Side-chain swaps in a nanobody against a CGCGG-family RSAM target protein

The starting design was a 115-residue nanobody (VHH), modelled against an acidic, largely helical face of an RSAM target protein of the CGCGG family. The target sequence may be just one domain of that protein. All structures and binding outcomes here were computed, and none was measured.

Target sequence: MTSAHDHADENAEPVADDVHENSWSANLELPEHADDRDLLVEEAITAVERTASGYHVNLVTHEAHGHPSDSLYDELEAAFEDVEYEHVDQCGCGGHVVRVQV

Starting design: QVQLVESGGALVQPGGSLRLSCAASGFLARVALTRWYRQAPGKEREWVAGMLRSSGSTSYEDSVKGRFTISRDDARNTVYLQMNSLKPEDTAVYYCNVLIKGSYWGQGTQVTVSS

Structure prediction before any mutation:
């Protein structure tokens, strides 16, 4: 039996309205993100907004959109003042993890 | 520092239309993300529509798709929300929001849909 390898941090969550009073991982490698870079970008921005000060969010991006430095960093810097982020991992399936300190 | 002022809210009958405006004191051309939110009495503020500056891509909450259209006029530093086929459920205070090195909100404009 063969199975698809899961790209995401197993604890990664869909982006929702609730503010996280903890550090967390936002799942941006769902099927809808694969076909829609703009959705991925909007939800990345939202995930940062939904993270309380003093915590971080790991943005788990879809491989379809390449390295986050191609455009995502520029979007984060445009949206937020003095945003701090780092590329912390690339999942074995090709997605990337960007940690944003809030 | 960006200041936002919404206008265009009114009392309308079901099926009617309104165009909301959000005038900005800053340069909207540098805004990363422009959004409209609404808050009905006794409910939490909810996202309605968004527009990403880099691509011009628009997005909408499911209940307003096909009825509402977000747009932007950079020369006038104004964001619009065209609302058609209004329903009583659309009654709310509508807020403009922009992200440009931080999040900025207007004070809101009241839309009431009632017969």
């Amino acid at each position: 039996m063969t199975s698809a390898h899961d790209h995401a941090d197993e604890n990664a969550e869909p982006v929702a309205d609730d503010v996280h009073e903890n550090s967390w991982s936002a799942n941006l490698e769902l099927p809808e993100h694969a076909d829609d870079r703009d959705l991925l970008v909007e939800e990345a921005i939202t995930a940062v907004e939904r993270t309380a000060s003093g915590y971080h969010v790991n943005l788990v991006t879809h491989e379809a959109h390449g390295h986050p430095s191609d455009s995502l960093y520029d979007e984060l810097e445009a949206a937020f003042e003095d945003v701090e982020y780092e590329h912390v991992d690339q999942c074995g399936c090709g997605g990337h993890v960007v940690r944003v300190q809030v | 520092q960006v200041q936002l002022v919404e206008s265009g809210g009114a009392l309308v009958q079901p099926g009617g239309s309104l165009r909301l405006s959000c005038a900005a004191s800053g340069f909207l051309a540098r805004v990363a993300l422009t959004r409209w939110y609404r808050q009905a009495p006794g409910k939490e503020r909810e996202w309605v529509a968004g527009m990403l500056r880099s691509s011009g891509s628009t997005s909408y909450e499911d209940s307003v798709k096909g009825r509402f259209t977000i747009s932007r006029d950079d020369a006038r530093n104004t964001v619009y929300l065209q609302m058609n086929s209004l329903k009583p459920e659309d009654t709310a205070v509508y807020y403009c929001n922009v992200l440009i090195k931080g999040s900025y909100w207007g004070q809101g404009t009241q839309v009431t849909v009632s017969s």

Residues are numbered sequentially along each chain, without an antibody numbering scheme. The nanobody sat across two helical stretches of the target, Asp38 to Glu49 and Asp74 to Ala79, and reached the loop that follows.

In CDR1, Ala32 rested on the target's Ala78 and Ala79, Leu33 lay against Glu42 and Ile45, and Arg35 formed a salt bridge with Glu49. In CDR2, Leu52 touched the target's Asp38 and Val41, while serines supplied hydrogen bonds: Ser54 to Glu75, Ser55 and Ser57 to Asp38, and Ser59 to Glu42. In CDR3, Leu99 met the target's Glu49 and Ala79, and Lys101 and Gly102 bonded to its backbone between Glu77 and Ala79. Every swap was made in the nanobody, on the running best, which began as this design.

1. L99R replaced the CDR3 leucine that lay against the target's Glu49 and Ala79. The candidate was predicted to be a weaker binder than the running best and was dropped. Arg99 kept those neighbours, reached Phe80, formed a salt bridge with Glu49 and hydrogen-bonded to the Ala79 backbone. The added contacts did not explain the loss, though burying a charge beside the binder's Arg35, already paired with Glu49, may have cost more than it returned.

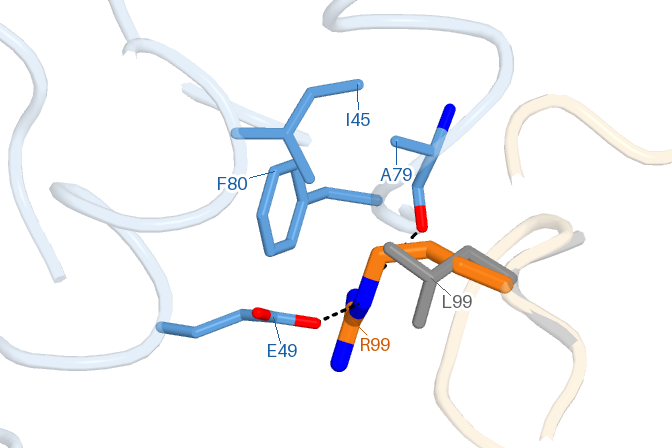
L99R near the target's Ile45, Glu49, Ala79 and Phe80, with the old side chain gray, the new one orange and target residues blue. Throughout, dashed lines are the polar contacts of just the one model drawn; the discussion ignores those that don't recur across predictions.

2. K101F changed the CDR3 lysine that touched the target's Glu77 and Glu81, hydrogen-bonded to the Glu77 backbone and paired its own backbone with Ala78 and Ala79. The swap pushed predicted binding sharply downward. The candidate could not be placed reliably on the target. A phenyl ring has neither charge nor hydrogen-bond donor, so it probably suited this acidic helix end poorly.

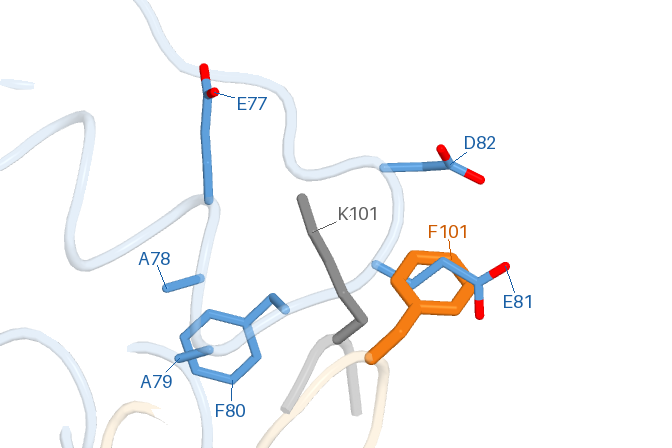
K101F laid onto the earlier design's pose, beside target residues Glu77 to Asp82.

3. L33Y put tyrosine in place of the CDR1 leucine resting on the target's Glu42 and Ile45. With this swap, predicted affinity climbed, and the candidate became the running best. Tyr33 lay against the same residues, and the binder's Leu52 now reached Glu42 as well. The broad ring probably covered Ile45 and the hydrocarbon part of Glu42 more fully than leucine had.

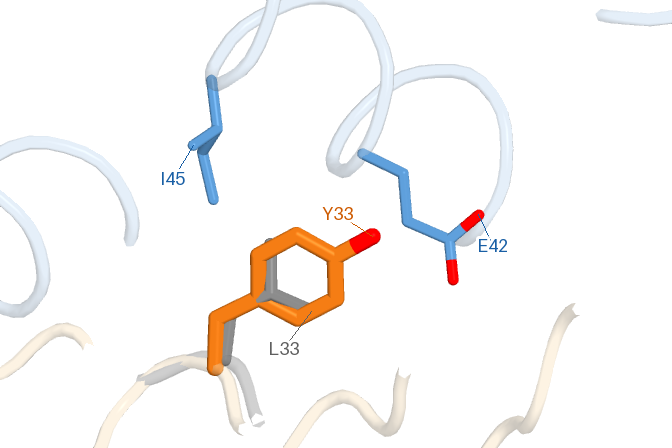
L33Y beside the target's Glu42 and Ile45.

4. A29S added a hydroxyl to a CDR1 alanine that had no lasting contact with the target. The computed verdict was neutral for binding, so Ala29 stayed. Ser29 also stood clear of the target, which likely left the hydroxyl with little to contribute.

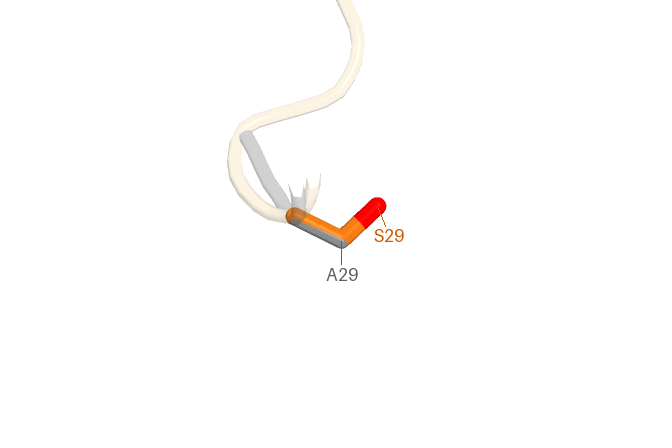
A29S, with no target residue near enough to draw.

5. Y33Q exchanged the new tyrosine, lying against the target's Glu42 and Ile45, for glutamine. The candidate was predicted to perform far worse than the running best. Gln33 only grazed those residues. The binder's Leu52 also lost Glu42, and its Lys101 lost the backbone bond to Ala79. A flexible polar chain apparently could not replace the ring's surface, and the loosening seemed to spread to the other loops.

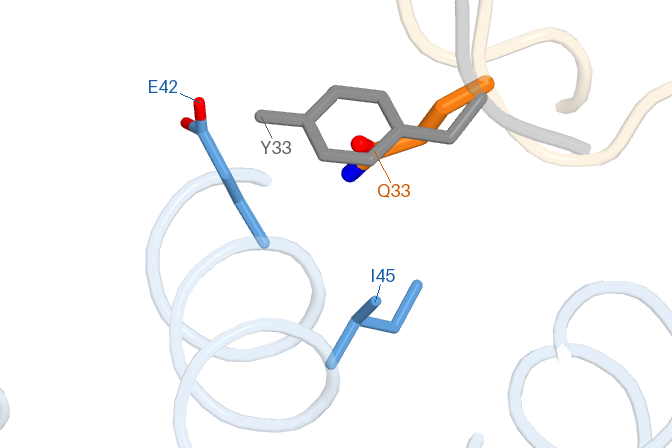
Y33Q beside the target's Glu42 and Ile45.

6. S59F replaced the CDR2 serine that hydrogen-bonded to the target's Glu42. The prediction made it a likely improvement, and it joined L33Y in the running best. Phe59 spread across Asp38, Leu39 and Glu42. The binder's Tyr33 picked up a hydrogen bond to Glu42, while Leu52 lost touch with that residue. The gain plausibly came from covering nonpolar surface around Leu39 while Glu42 still had a polar partner.

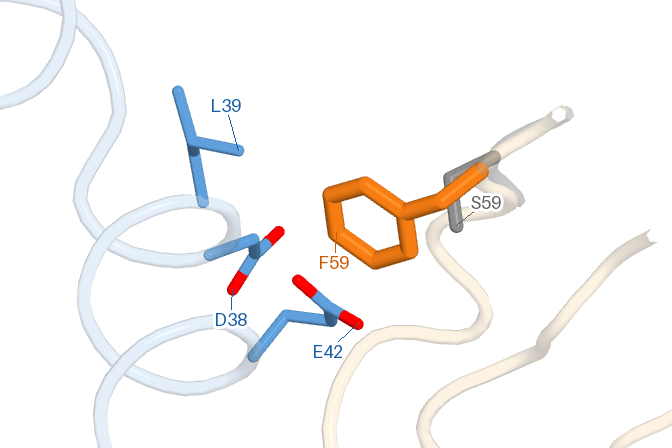
S59F beside the target's Asp38, Leu39 and Glu42.

7. K101R kept the positive charge of Lys101, which at this stage touched the target's Glu77 and bonded to the backbone from Glu77 to Ala79. The candidate was modelled as by far the weaker binder. Arg101 held no consistent contact with the target. Charge alone was evidently insufficient, and the wide guanidinium group may not have fitted where lysine's compact amine met the backbone.

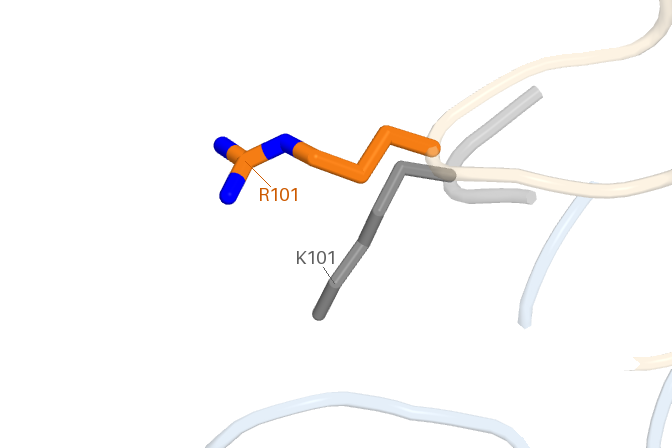
K101R with the old binder laid onto the new pose and no target residue near enough to draw.

8. L28I exchanged a CDR1 leucine, which made no persistent target contact, for its isomer. Predicted binding went essentially nowhere, and Leu28 was retained. Ile28 stayed off the target too, so moving the branch point presumably mattered little.

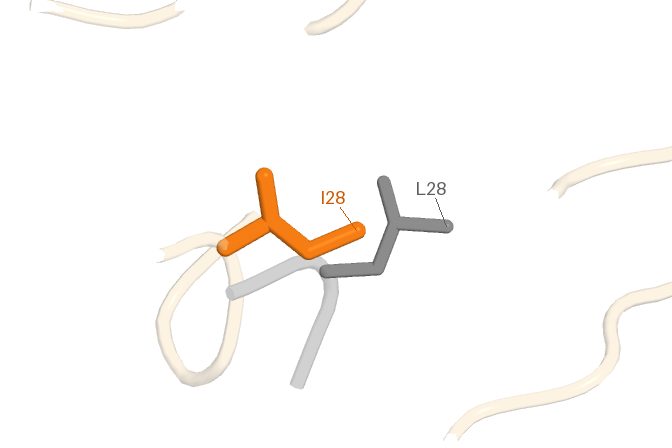
L28I, with no target residue close enough to show.

9. Y33H substituted histidine for Tyr33, which now hydrogen-bonded to the target's Glu42 and rested on Glu42 and Ile45. Computed affinity was roughly preserved, and tyrosine stayed. His33 lay against Ile45 and Ala79 and hydrogen-bonded to Glu75. Elsewhere in the binder, Leu52 regained Glu42, Arg53 touched Ala78 and formed a salt bridge with Glu75, and Ala32 lost Ala78 and Ala79. These shifts seemed to balance out. Set beside leucine and glutamine, the result suggested that an aromatic ring mattered more here than any particular hydrogen bond.

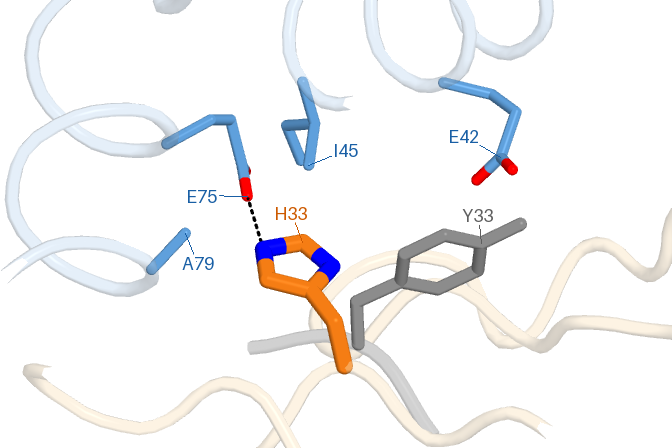
Y33H among the target's Glu42, Ile45, Glu75 and Ala79.

10. K101Y placed tyrosine where the binder's Lys101 touched the target's Glu77 and bonded to the backbone at the helix end. The computed verdict was strongly destabilizing for binding. No dependable bound arrangement emerged, so there were no new contacts to read. With phenylalanine and arginine also faring badly, the site appeared to need lysine's slender shape and terminal amine together.

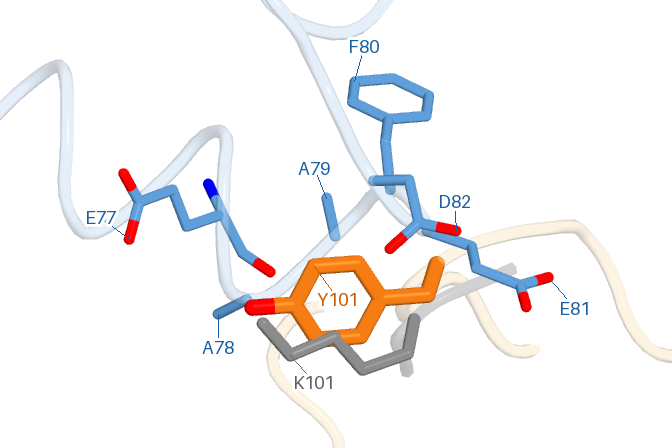
K101Y laid onto the earlier design's pose, beside target residues Glu77 to Asp82.

11. G102L added a side chain to the CDR3 glycine whose backbone hydrogen-bonded to that of the target's Ala79. The candidate was expected to perform much worse than the running best. Its position on the target was left uncertain. Leucine may have crowded the close approach of the backbones, or disfavored a loop shape that glycine adopts easily.

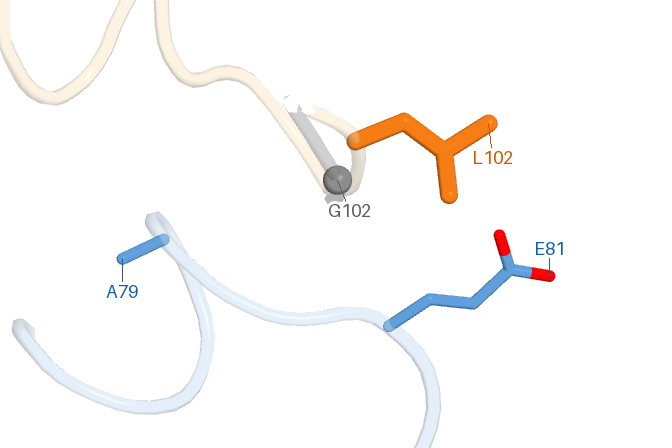
G102L beside the target's Ala79 and Glu81.

12. R53S shortened a CDR2 arginine that had no regular target contact in the running best. It was predicted to be an improvement and was carried forward with L33Y and S59F. Ser53 did not engage the target either, so the contacts left the gain unexplained. One possibility was that a small residue let CDR2 settle more easily.

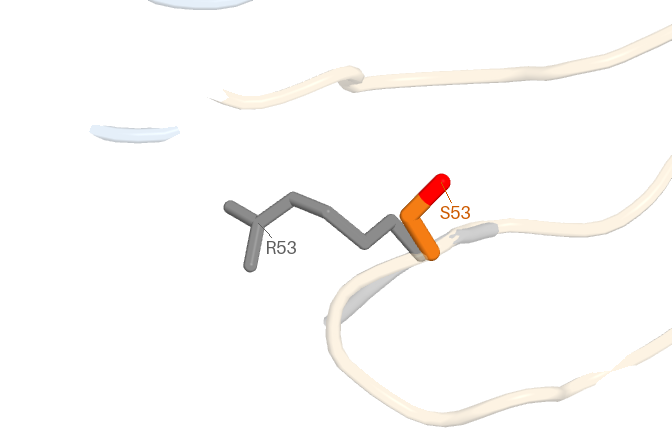
R53S, with no target residue near enough to draw.

13. L52V trimmed the CDR2 leucine that sat against the target's Asp38 and Val41. Toward the target, the candidate was predicted to be a much weaker binder. The modelling found no convincing placement for it. Valine is shorter and branches nearer the backbone, so it probably could not fill the space by Val41, despite being hydrophobic too.

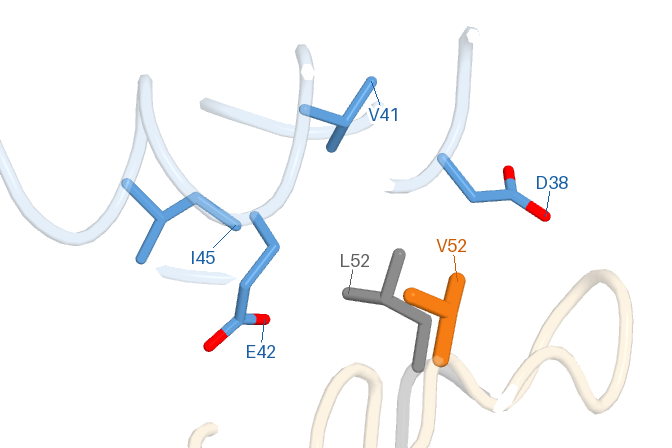
L52V near the target's Asp38, Val41, Glu42 and Ile45.

14. G102M put an unbranched, flexible side chain on the binder's Gly102, the backbone partner of the target's Ala79. The swap drove predicted binding steeply downward. Met102 only brushed Ala79, and CDR3 rearranged: Leu99 reached Phe80, while Lys101 stopped resting on Glu77 and instead touched Glu81 and bonded to its backbone. Taken with the leucine result, this suggested that bulk here, branched or not, disturbed the backbone pairing.

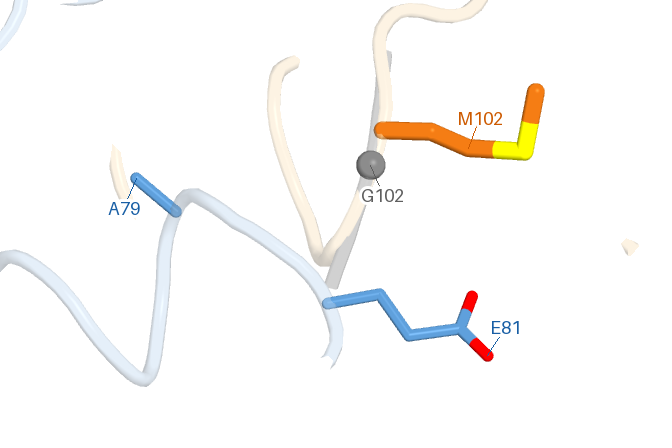
G102M beside the target's Ala79 and Glu81.

15. R30V replaced a CDR1 arginine that, by this stage, formed a salt bridge with the target's Glu75 and hydrogen-bonded to the Asp74 backbone. Predicted affinity slipped, and Arg30 was kept. Val30 did not hold on to the target. The binder's Ala32 lost Ala78 and Ala79, and Tyr33 no longer rested on Glu42, although Leu99 gained Phe80. The long, charged arginine had probably helped to seat all of CDR1.

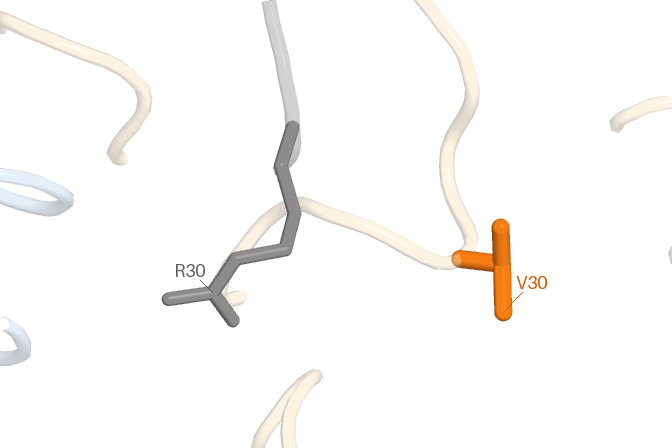
R30V with the old binder laid onto the new pose and no target residue close enough to show.

16. S55M replaced a CDR2 serine that hydrogen-bonded to the target's Asp38. The modelled effect on binding was about neutral, so Ser55 remained. Met55 leaned on Asp38 without the hydrogen bond, and the binder's Leu52 reached Glu42. The added packing may have offset the lost bond, particularly with the binder's Ser57 still serving Asp38.

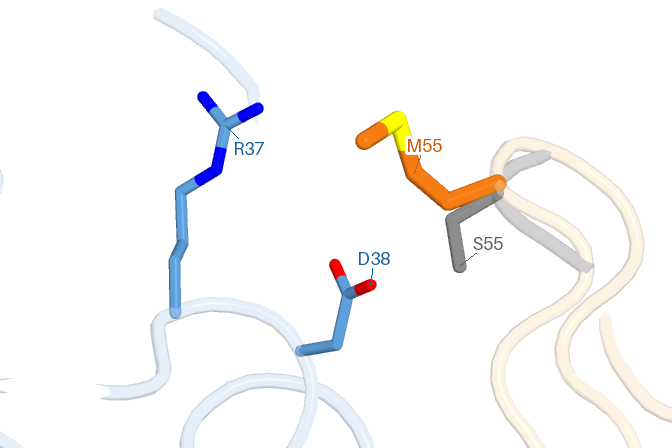
S55M beside the target's Arg37 and Asp38.

17. R35P put proline in place of the CDR1 arginine that formed a salt bridge with the target's Glu49. The candidate was predicted to perform far worse than the running best. No trustworthy complex was obtained. Proline removed the charge and may also have distorted the nanobody's own strand, so the loss could not be assigned to the salt bridge alone.

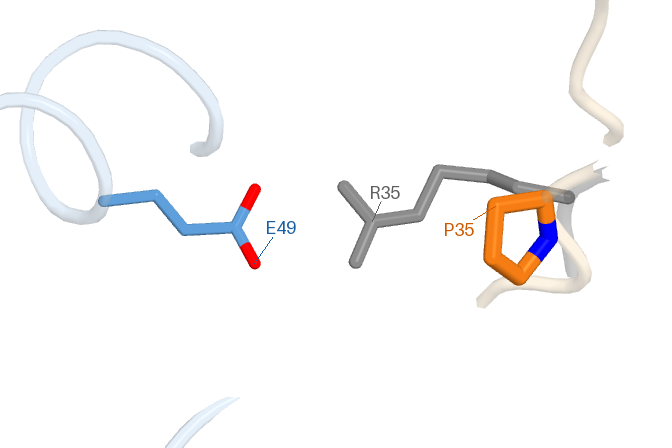
R35P laid onto the earlier design's pose, beside the target's Glu49.

The best design overall came from candidate 12 and carried L33Y, R53S and S59F. It was predicted to bind far better than the starting design, and its interface was modelled with confidence.

Final design: QVQLVESGGALVQPGGSLRLSCAASGFLARVAYTRWYRQAPGKEREWVAGMLSSSGSTFYEDSVKGRFTISRDDARNTVYLQMNSLKPEDTAVYYCNVLIKGSYWGQGTQVTVSS

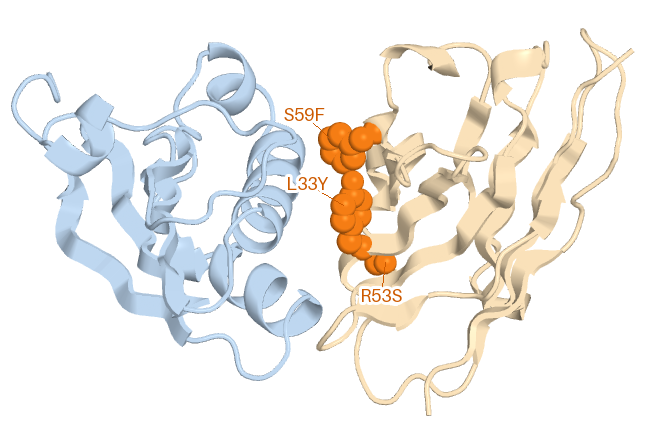
The whole final complex, with the target pale blue, the binder pale orange and the side chains that differ from the start as orange spheres.

Along the target's Asp38 to Glu49 helix, the predictions favored substantial ring and hydrocarbon surfaces on the binder, despite the acidic surroundings. That meant an aromatic residue at 33, either tyrosine by Glu42 or histidine in a shifted arrangement, phenylalanine at 59 over Leu39, and leucine at 52 against Val41. At the other helix and its end, they favored precise polar contacts: the binder's Arg30 to Asp74 and Glu75, its Lys101 to the Glu77 backbone, and its Gly102 close against Ala79. The binder's Arg35 was worth keeping opposite Glu49, although only proline was tried there. Its Ala32, Ser54 and Ser57 also stayed in the interface but were never varied.

The predictions argued against glutamine at binder position 33, valine at 30 or 52, proline at 35, rings or arginine at 101, and bulk at 102. They also gave no support to adding positive charge simply because the target is acidic, since leucine did better than arginine at 99 and serine did better at 53. Positions 28, 29 and 55 tolerated the swaps tried, with no predicted gain.